Reshaping a nanobody against a spider peptide

The target was an ion transport peptide-like protein from the spider group Araneoidea, or possibly one domain of it.

Target sequence: MLYRAVLVFMMALQIVSCDPWEDKFESVGCKGKYDKYKMAHLERICDECYELYKEQDIHLDCRSHCFGSGTFFKCMESVALSELRKQQVLHSWDILRRVN

The binder was a 126-residue nanobody, numbered here sequentially rather than by an antibody scheme.

Starting design: DVQLVESGGGLVQAGGSLRLSCAASGFTSDTIFMYWGRQAPGKGREWVSGIRYESGSTAYASSVKGRFTISRDNAKNTLYLQMNNLKPEDTALYYCVKLSLPDGSYYSSRPVIDYWGQGTQVTVSS

Structure prediction before any mutation:
């Protein structure tokens, strides 16, 4: 009886915690305010950068240190060509980096 | 060590002007970006305006475009924000952020360094 109750409780905890974007936010080392749309914004910069250059190291380097790498900023300059897009990227970057 | 100190905030009537300064002490040759952000009470932060150091190009949030002008004085290591035609919704704590390359290289394995100022309060009364 107790063994089955523990298994059901552990399965319920797993179901409640199902936000892969928040897991990614933490895994890349962000310390700001979690926001999945802002995470997706910066991830798209890195994805488009990989499609432009086709170098496998871009996947890790672009995302590392909460998008706080030289690779990320070179990627932004290469793929976010309009001033509006750059503004949106830098806003997302600001929010994800720290709470205060 | 780099320190950012904002100044020039204060109380101003709607329609007025203020000029904010962000003085950066220390070595700045590795700077890639500086920008102004703001945070109104009870609201999230908003990116306001920035300057890219390699090109000198500037950008503005749509809410301030045409009213605010960002500029820099490299000899004084100072970033400026000229704010004209101020509105009550511009009321916020304004802070500056400086991004630097630790090794002077975009290809370093070390992270960029982001420096954050404490901010200067701007209050616009109607």
């Amino acid at each position: 009886m107790l063994y089955r109750a523990v298994l059901v409780f552990m399965m319920a905890l797993q179901i409640v915690s199902c936000d892969p974007w928040e897991d990614k936010f933490e895994s890349v080392g962000c310390k700001g305010k979690y926001d999945k749309y802002k995470m997706a914004h910066l991830e798209r910069i890195c994805d488009e950068c990989y499609e432009l250059y086709k170098e496998q190291d871009i996947h890790l380097d672009c995302r590392s240190h909460c998008f706080g790498s030289g690779t990320f900023f070179k990627c932004m300059e290469s793929v976010a060509l309009s001033e509006l897009r750059k503004q949106q990227v830098l806003h997302s970057w600001d929010i994800l980096r720290r709470v205060n | 060590d780099v320190q950012l100190v904002e100044s020039g905030g204060g109380l101003v009537q709607a329609g007025g002007s203020l000029r904010l300064s962000c003085a950066a002490s220390g070595f700045t040759s590795d700077t890639i970006f500086m920008y102004w952000g703001r945070q109104a009470p009870g609201k999230g932060r908003e990116w306001v305006s920035g300057i890219r150091y390699e090109s000198g190009s500037t950008a503005y949030a749509s809410s301030v475009k045409g009213r605010f002008t960002i500029s820099r004085d490299n000899a004084k290591n100072t970033l400026y924000l000229q704010m004209n035609n101020l509105k009550p919704e511009d009321t916020a704590l304004y802070y500056c952020v400086k991004l630097s390359l630790p090794d002077g290289s975009y290809y370093s394995s070390r992270p960029v360094i982001d420096y954050w100022g404490q901010g200067t309060q701007v209050t616009v009364s109607s």

The target's site was largely helical, with a hydrophobic patch of Phe73, Leu90 and Trp93, charged residues including Asp94 and Arg97, and a loop carrying His65 and Gly68. All structures and outcomes here were computed, not measured at the bench. Every substitution was in the binder, and the starting design was the first running best.

The first candidate made Tyr106Gln and Val112Met in CDR3. Tyr106 lay against the target's Gly70 and Lys74, while Val112 met Gly68, Ser69 and Phe73. With these swapped in, the design ended up a weaker predicted binder. The pose moved, Gln106 only grazed Gly70, and Met112 traded Phe73 for Trp93, perhaps fitting the surface less closely.

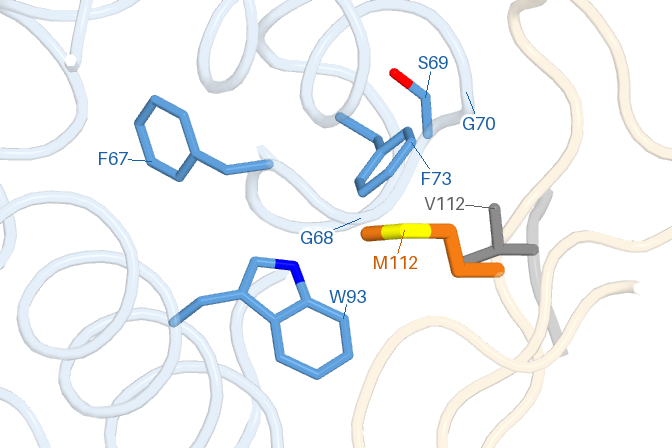
Val112Met, old side chain in gray and new in orange, with target residues including Gly68, Phe73 and Trp93 in blue. Each close-up shows one of several predicted models, with close polar atoms joined by dashes; the description keeps to bonds found in a majority of the models.

Next came Tyr35Asn in CDR1, with Leu99Val and Pro111Gln in CDR3. Tyr35 hydrogen-bonded to the target's Asp94, Leu99 rested on Phe73 and Trp93, and Pro111 on His65. The trio was likely a wash and was not kept. Asn35 hardly reached Asp94 and Val99 lost Phe73, but the shifted pose brought binder Phe33 against Trp93, possibly compensating.

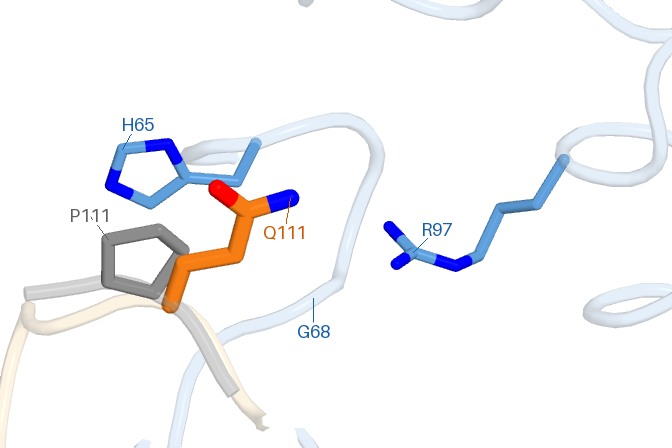
Pro111Gln with target residues His65, Gly68 and Arg97.

Ala59His changed a CDR2 residue that brushed the target's Glu83, while Asp114Trp replaced a CDR3 residue that lay against Trp93 and formed a salt bridge with Arg97. Together they greatly weakened predicted binding. No reliable pose emerged, though replacing a charge partner with a bulky neutral ring was a plausible cause.

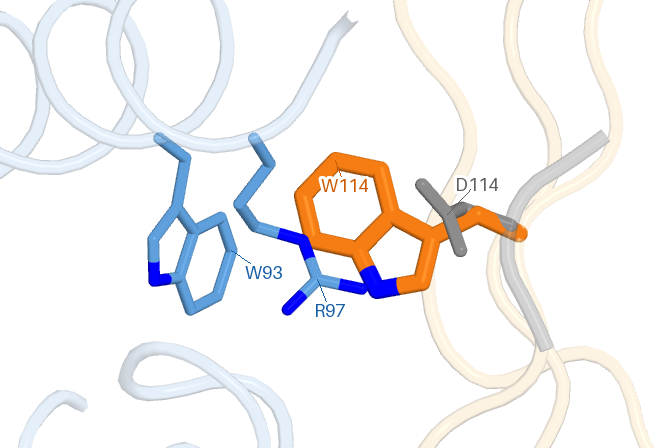
Asp114Trp with target residues Trp93 and Arg97.

Glu54Pro in CDR2 and Arg110Gln in CDR3 replaced residues with no lasting target contact. Here predicted binding improved, and the candidate became the running best. Pro54 stayed clear and Gln110 only skimmed the target, but binder Leu101 now met Gly70, and the backbones of binder Tyr106 and Ser108 hydrogen-bonded to Thr71. The pair may have helped indirectly, by settling CDR3.

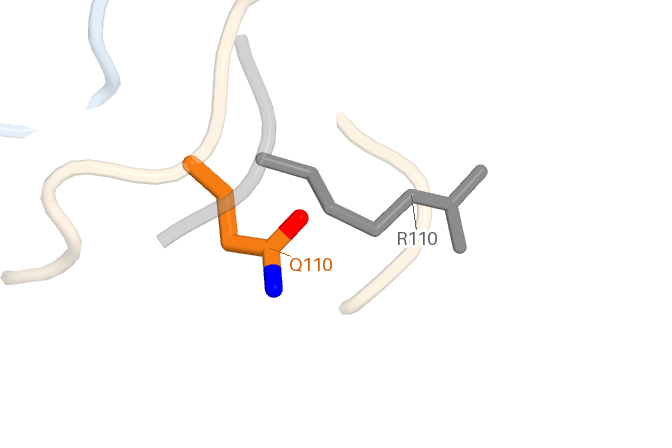
Arg110Gln, with no target residue near enough to draw.

Tyr35His and Leu99His altered the binder's contacts with the target's Trp93 and Asp94, and with Phe73 and Trp93, respectively. Swapping them in gave a far weaker predicted binder. His35 still bonded to Asp94, but His99 lost Phe73, and binder Arg45 lost its salt bridge to Asp94. A polar ring probably suited the hydrophobic patch poorly.

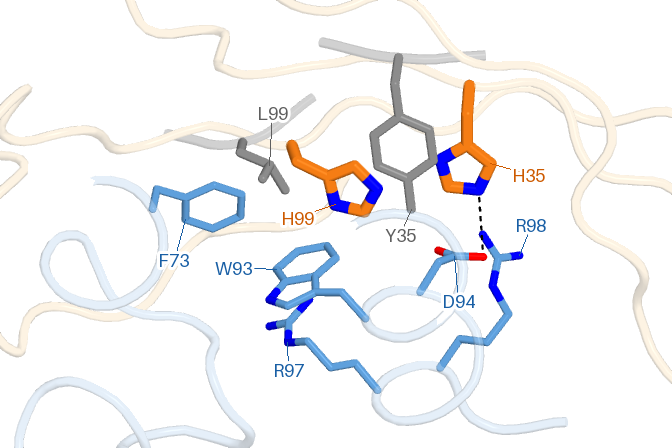
Tyr35His and Leu99His with target residues including Phe73, Trp93 and Asp94.

Tyr107Gly removed a CDR3 ring that leaned on and hydrogen-bonded to the target's Lys74, and Asp114Gly removed the partner of Arg97. This was likely a major setback. Gly107 made backbone hydrogen bonds with Gly70 and Thr71, but Gly114 held nothing. Lost side chains and a more flexible loop could both have contributed.

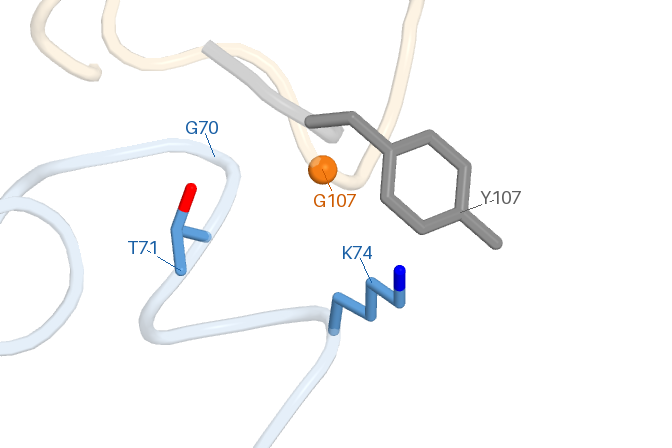
Tyr107Gly with target residues Gly70, Thr71 and Lys74.

In CDR2, Arg52Ser gave up a salt bridge with the target's Glu77, and Ser57Asn changed a residue without steady contact. The pair strengthened predicted binding and joined the running best. Ser52 scarcely reached Glu77, Asn57 stayed clear, and binder Ala59 settled against Lys86. The salt bridge appeared dispensable, as exposed ones often are.

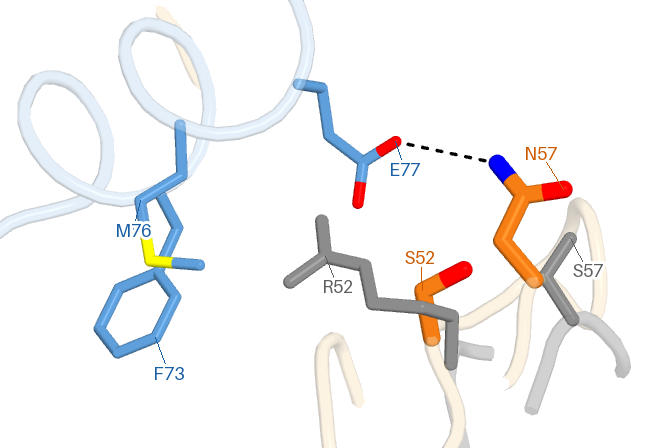
Arg52Ser and Ser57Asn with target residues Phe73, Met76 and Glu77.

The next candidate combined Phe33Ile in CDR1 with Tyr107Arg and Ser109Leu in CDR3. The old residues touched the target's Leu90, Lys74, and Asp61 and His65, respectively. Predicted binding suffered badly. Ile33 moved to Phe73, Leu109 kept its contacts, and Arg107 left Lys74 for salt bridges with Glu55 and Asp57. Those charge pairs apparently could not replace the aromatic packing.

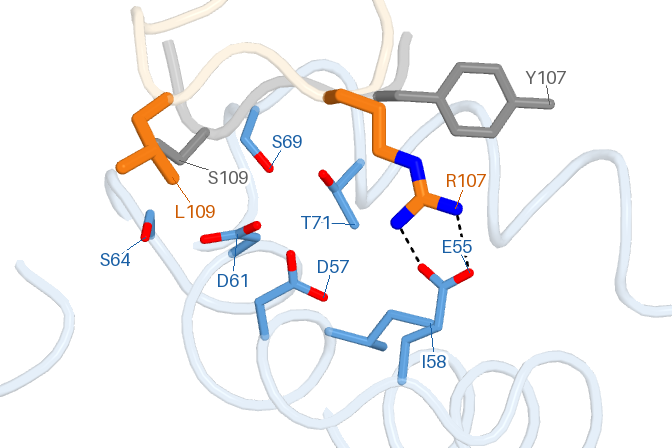
Ser109Leu and Tyr107Arg with target residues including Glu55, Asp57 and Asp61.

Tyr35Lys, Ser108Gln and Val112His changed three contact points: the first at the target's Trp93 and Asp94, the second at Thr71, and the third at Gly68, Ser69 and Phe73. The design ended up a much weaker predicted binder. Its placement was too uncertain to assign blame, although enlarging two small interface residues may have crowded CDR3.

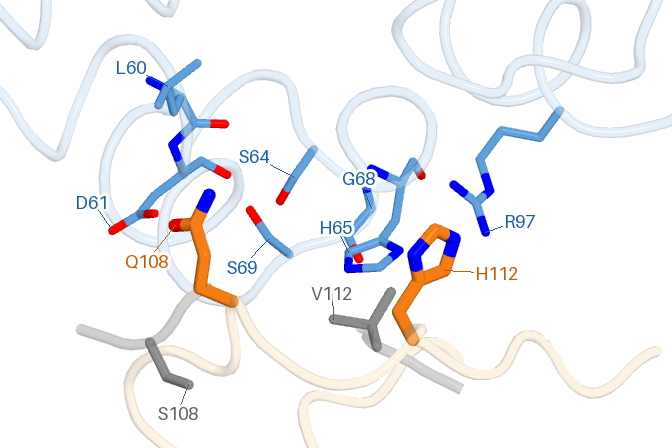
Val112His and Ser108Gln laid onto the earlier design's pose, with target residues including His65, Gly68 and Ser69.

Phe33Leu replaced the ring against the target's Leu90, and Ser109His changed the residue that touched Asp61 and bonded through its backbone to His65. This was likely a large step backward. Leu33 only grazed Phe73 and Leu90, while His109 kept the backbone bond but lost Asp61. These modest changes did not explain so large a drop.

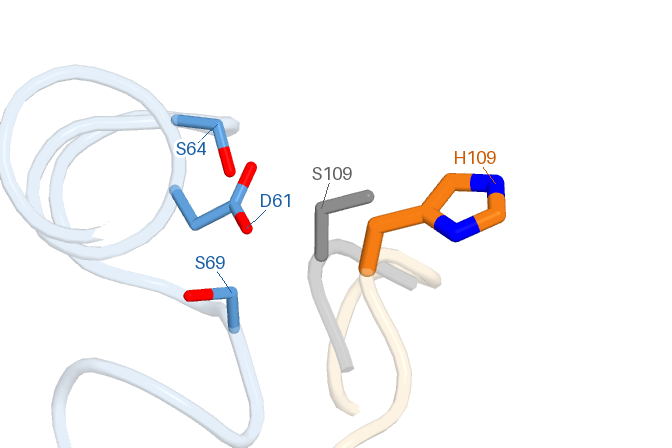
Ser109His with target residues Asp61, Ser64 and Ser69.

Asn57Thr altered a position free of steady contact, and Leu99Tyr enlarged the residue against the target's Phe73 and Trp93. They sharply weakened predicted binding. Thr57 brushed Glu83, Tyr99 kept only Trp93, and the pose shifted, separating binder Arg45 from Asp94. Tyrosine may have been too big for the space.

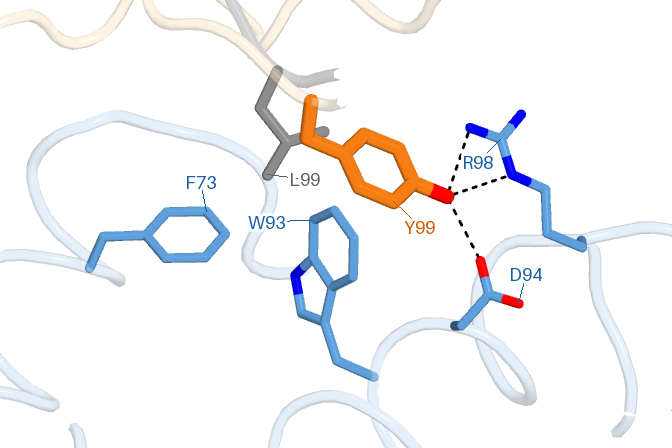
Leu99Tyr with target residues Phe73, Trp93, Asp94 and Arg98.

Leu99Tyr returned at that same aromatic patch, now with Ser108Asn, where the binder's backbone bonded to the target's Thr71. Predicted binding suffered heavily, and no dependable pose was found. The repeat cast further suspicion on Tyr99 without clearing Asn108.

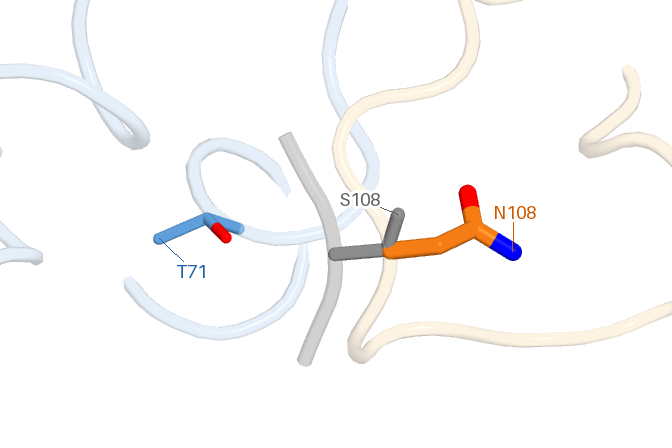
Ser108Asn with target residue Thr71.

Ser109Lys changed the contact with the target's Asp61 and His65, and Val112Gln the contact with Gly68, Ser69 and Phe73. The result was a far weaker predicted binder. Lys109 lost Asp61 despite its opposite charge, and Gln112 lost Phe73 and the backbone hydrogen bond to Gly68. Compact valine seemed better able to hold the two backbones together.

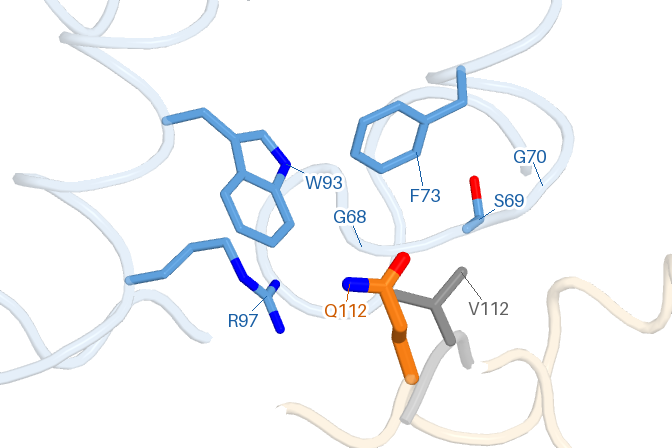
Val112Gln with target residues including Gly68, Phe73 and Trp93.

Phe33Leu, Tyr35Gly and Leu101Phe came next. Phe33 sat against the target's Leu90, Tyr35 against Trp93 and Asp94, and Leu101 in CDR3 against Gly70. The combination was likely a severe setback. The model could not place the binder with confidence, and removing the whole side chain at 35 was one possible reason.

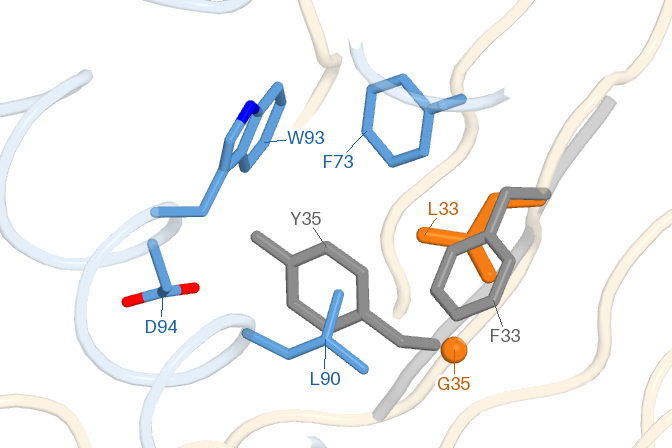
Phe33Leu and Tyr35Gly laid onto the earlier design's pose, with target residues Phe73, Leu90, Trp93 and Asp94.

Tyr35Trp and Tyr107His exchanged rings facing the target's Trp93 and Asp94, and its Lys74, respectively. They greatly weakened predicted binding. Trp35 kept a hydrogen bond to Asp94 and reached Leu90, but His107 made no steady contact. Losing the packing against Lys74's long side chain may have mattered.

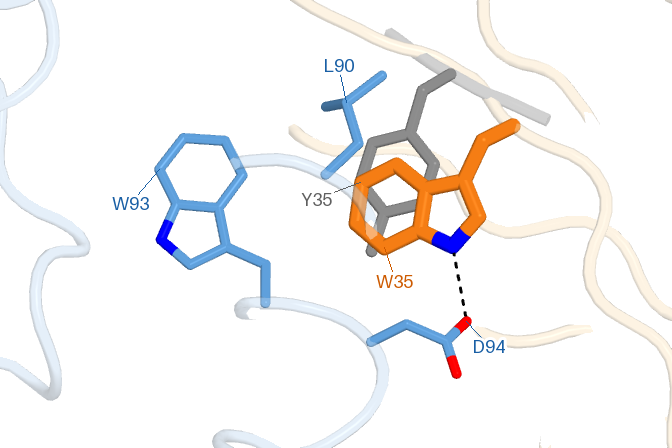
Tyr35Trp with target residues Leu90, Trp93 and Asp94.

Phe33Val, Leu99Ser and Pro111Leu altered the contacts with the target's Leu90, its Phe73 and Trp93, and its His65, in that order. Predicted binding fell steeply, leaving no trustworthy pose. Small, polar serine would probably cover the aromatic patch poorly, though its effect was not isolated.

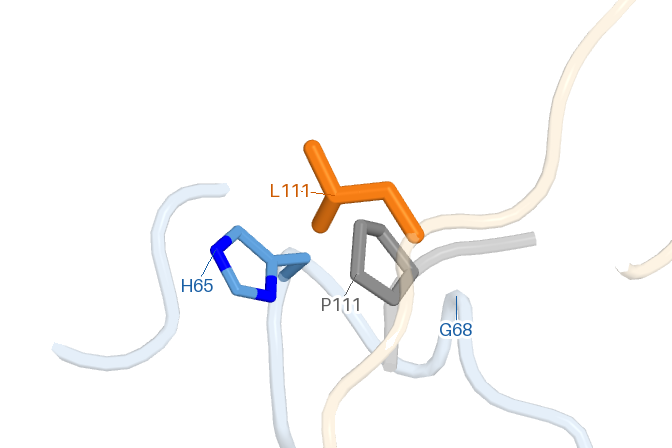
Pro111Leu with target residues His65 and Gly68.

Phe33Leu and Ser109His were tried again, at the contacts with the target's Leu90 and its Asp61 and His65, this time with Asn57Ser restoring the original residue at a position without steady contact. The design ended up a stronger predicted binder and became the running best. Leu33 again touched only lightly, Ser57 grazed Lys86, and His109 held both Asp61 and His65. Only Ser57 separated this candidate from the much weaker earlier pair, so it mattered in this combination, although the contacts did little to explain the swing.

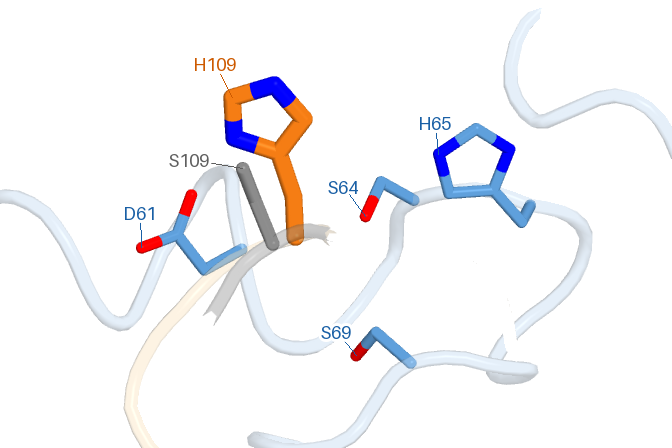
Ser109His with target residues Asp61, Ser64, His65 and Ser69.

Tyr35Trp, Leu101Phe and Tyr107Arg revisited the contacts with the target's Trp93 and Asp94, its Gly70, and its Lys74. They were likely a big loss. Trp35 and Phe101 kept their partners, but Arg107 left Lys74, and binder Tyr106 lost its backbone bond to Thr71. Once more, replacing Tyr107 may have unsettled this stretch of CDR3.

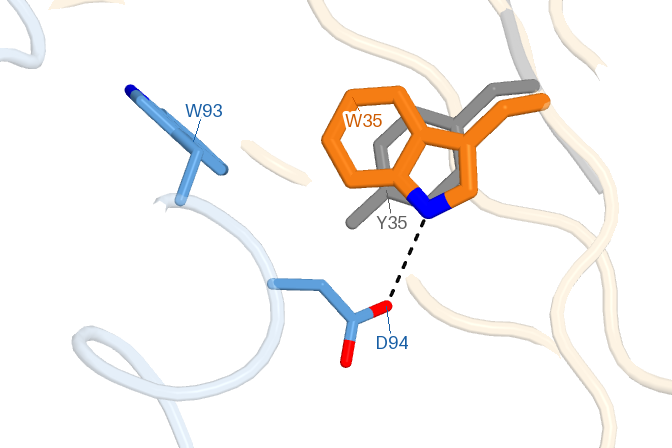
Tyr35Trp with target residues Trp93 and Asp94.

Thr58Tyr in CDR2 and Gln110Ser in CDR3 changed residues that only brushed the target, at Glu83 and around Gly68, respectively. They left predicted binding essentially unchanged and were not kept. Both new residues stayed just as peripheral, which probably explained the tolerance.

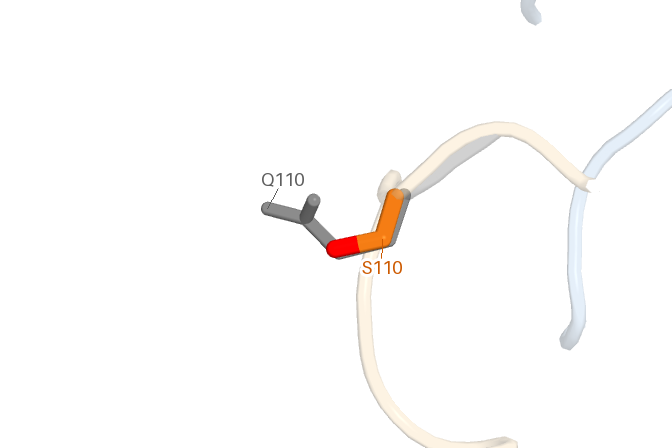
Gln110Ser, with no target residue near enough to draw.

The best design overall was the candidate that added Phe33Leu, Asn57Ser and Ser109His. It differed from the start by Phe33Leu, Arg52Ser, Glu54Pro, Ser109His and Arg110Gln, and was predicted to bind far better, with a confidently modelled interface.

Final design: DVQLVESGGGLVQAGGSLRLSCAASGFTSDTILMYWGRQAPGKGREWVSGISYPSGSTAYASSVKGRFTISRDNAKNTLYLQMNNLKPEDTALYYCVKLSLPDGSYYSHQPVIDYWGQGTQVTVSS

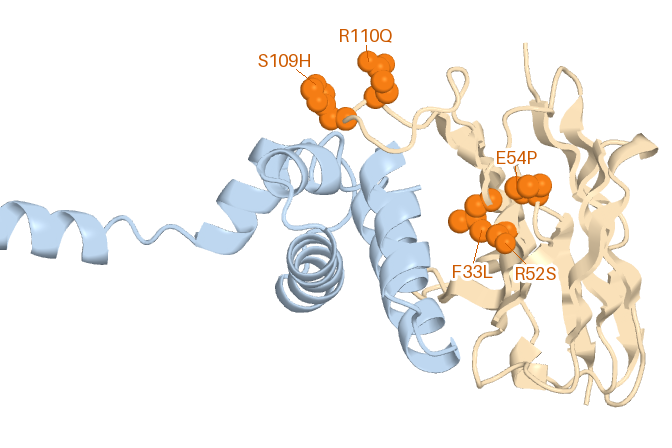
The final complex, with the target in pale blue, the binder in pale orange, and side chains that differ from the start as orange spheres.

Because substitutions always came in groups, the lessons about single positions remained inferences. The predictions favored modest hydrophobic side chains against the target's Phe73 and Trp93, supplied by binder Ile32, Leu99 and Val112. They favored hydrogen-bond donors around the target's Asp94, from binder Tyr35 and framework Arg45 and Tyr95, and an acidic Asp114 opposite Arg97. The binder's Trp47 covered the target's Gln87, Leu90 and His91, and its Trp116 covered Asp94 and Arg98, though neither was varied.

Along CDR3, the predictions favored backbone hydrogen bonds to the target's His65, Gly68 and Thr71, with a small serine at binder position 108 and tyrosines at 106 and 107 against Lys74. Gains came with changes around this core, while the core itself was best left alone. The predictions argued against aromatic or polar residues at 99, larger ones at 108 or 112, replacing Tyr107 or Asp114, and most replacements of Tyr35.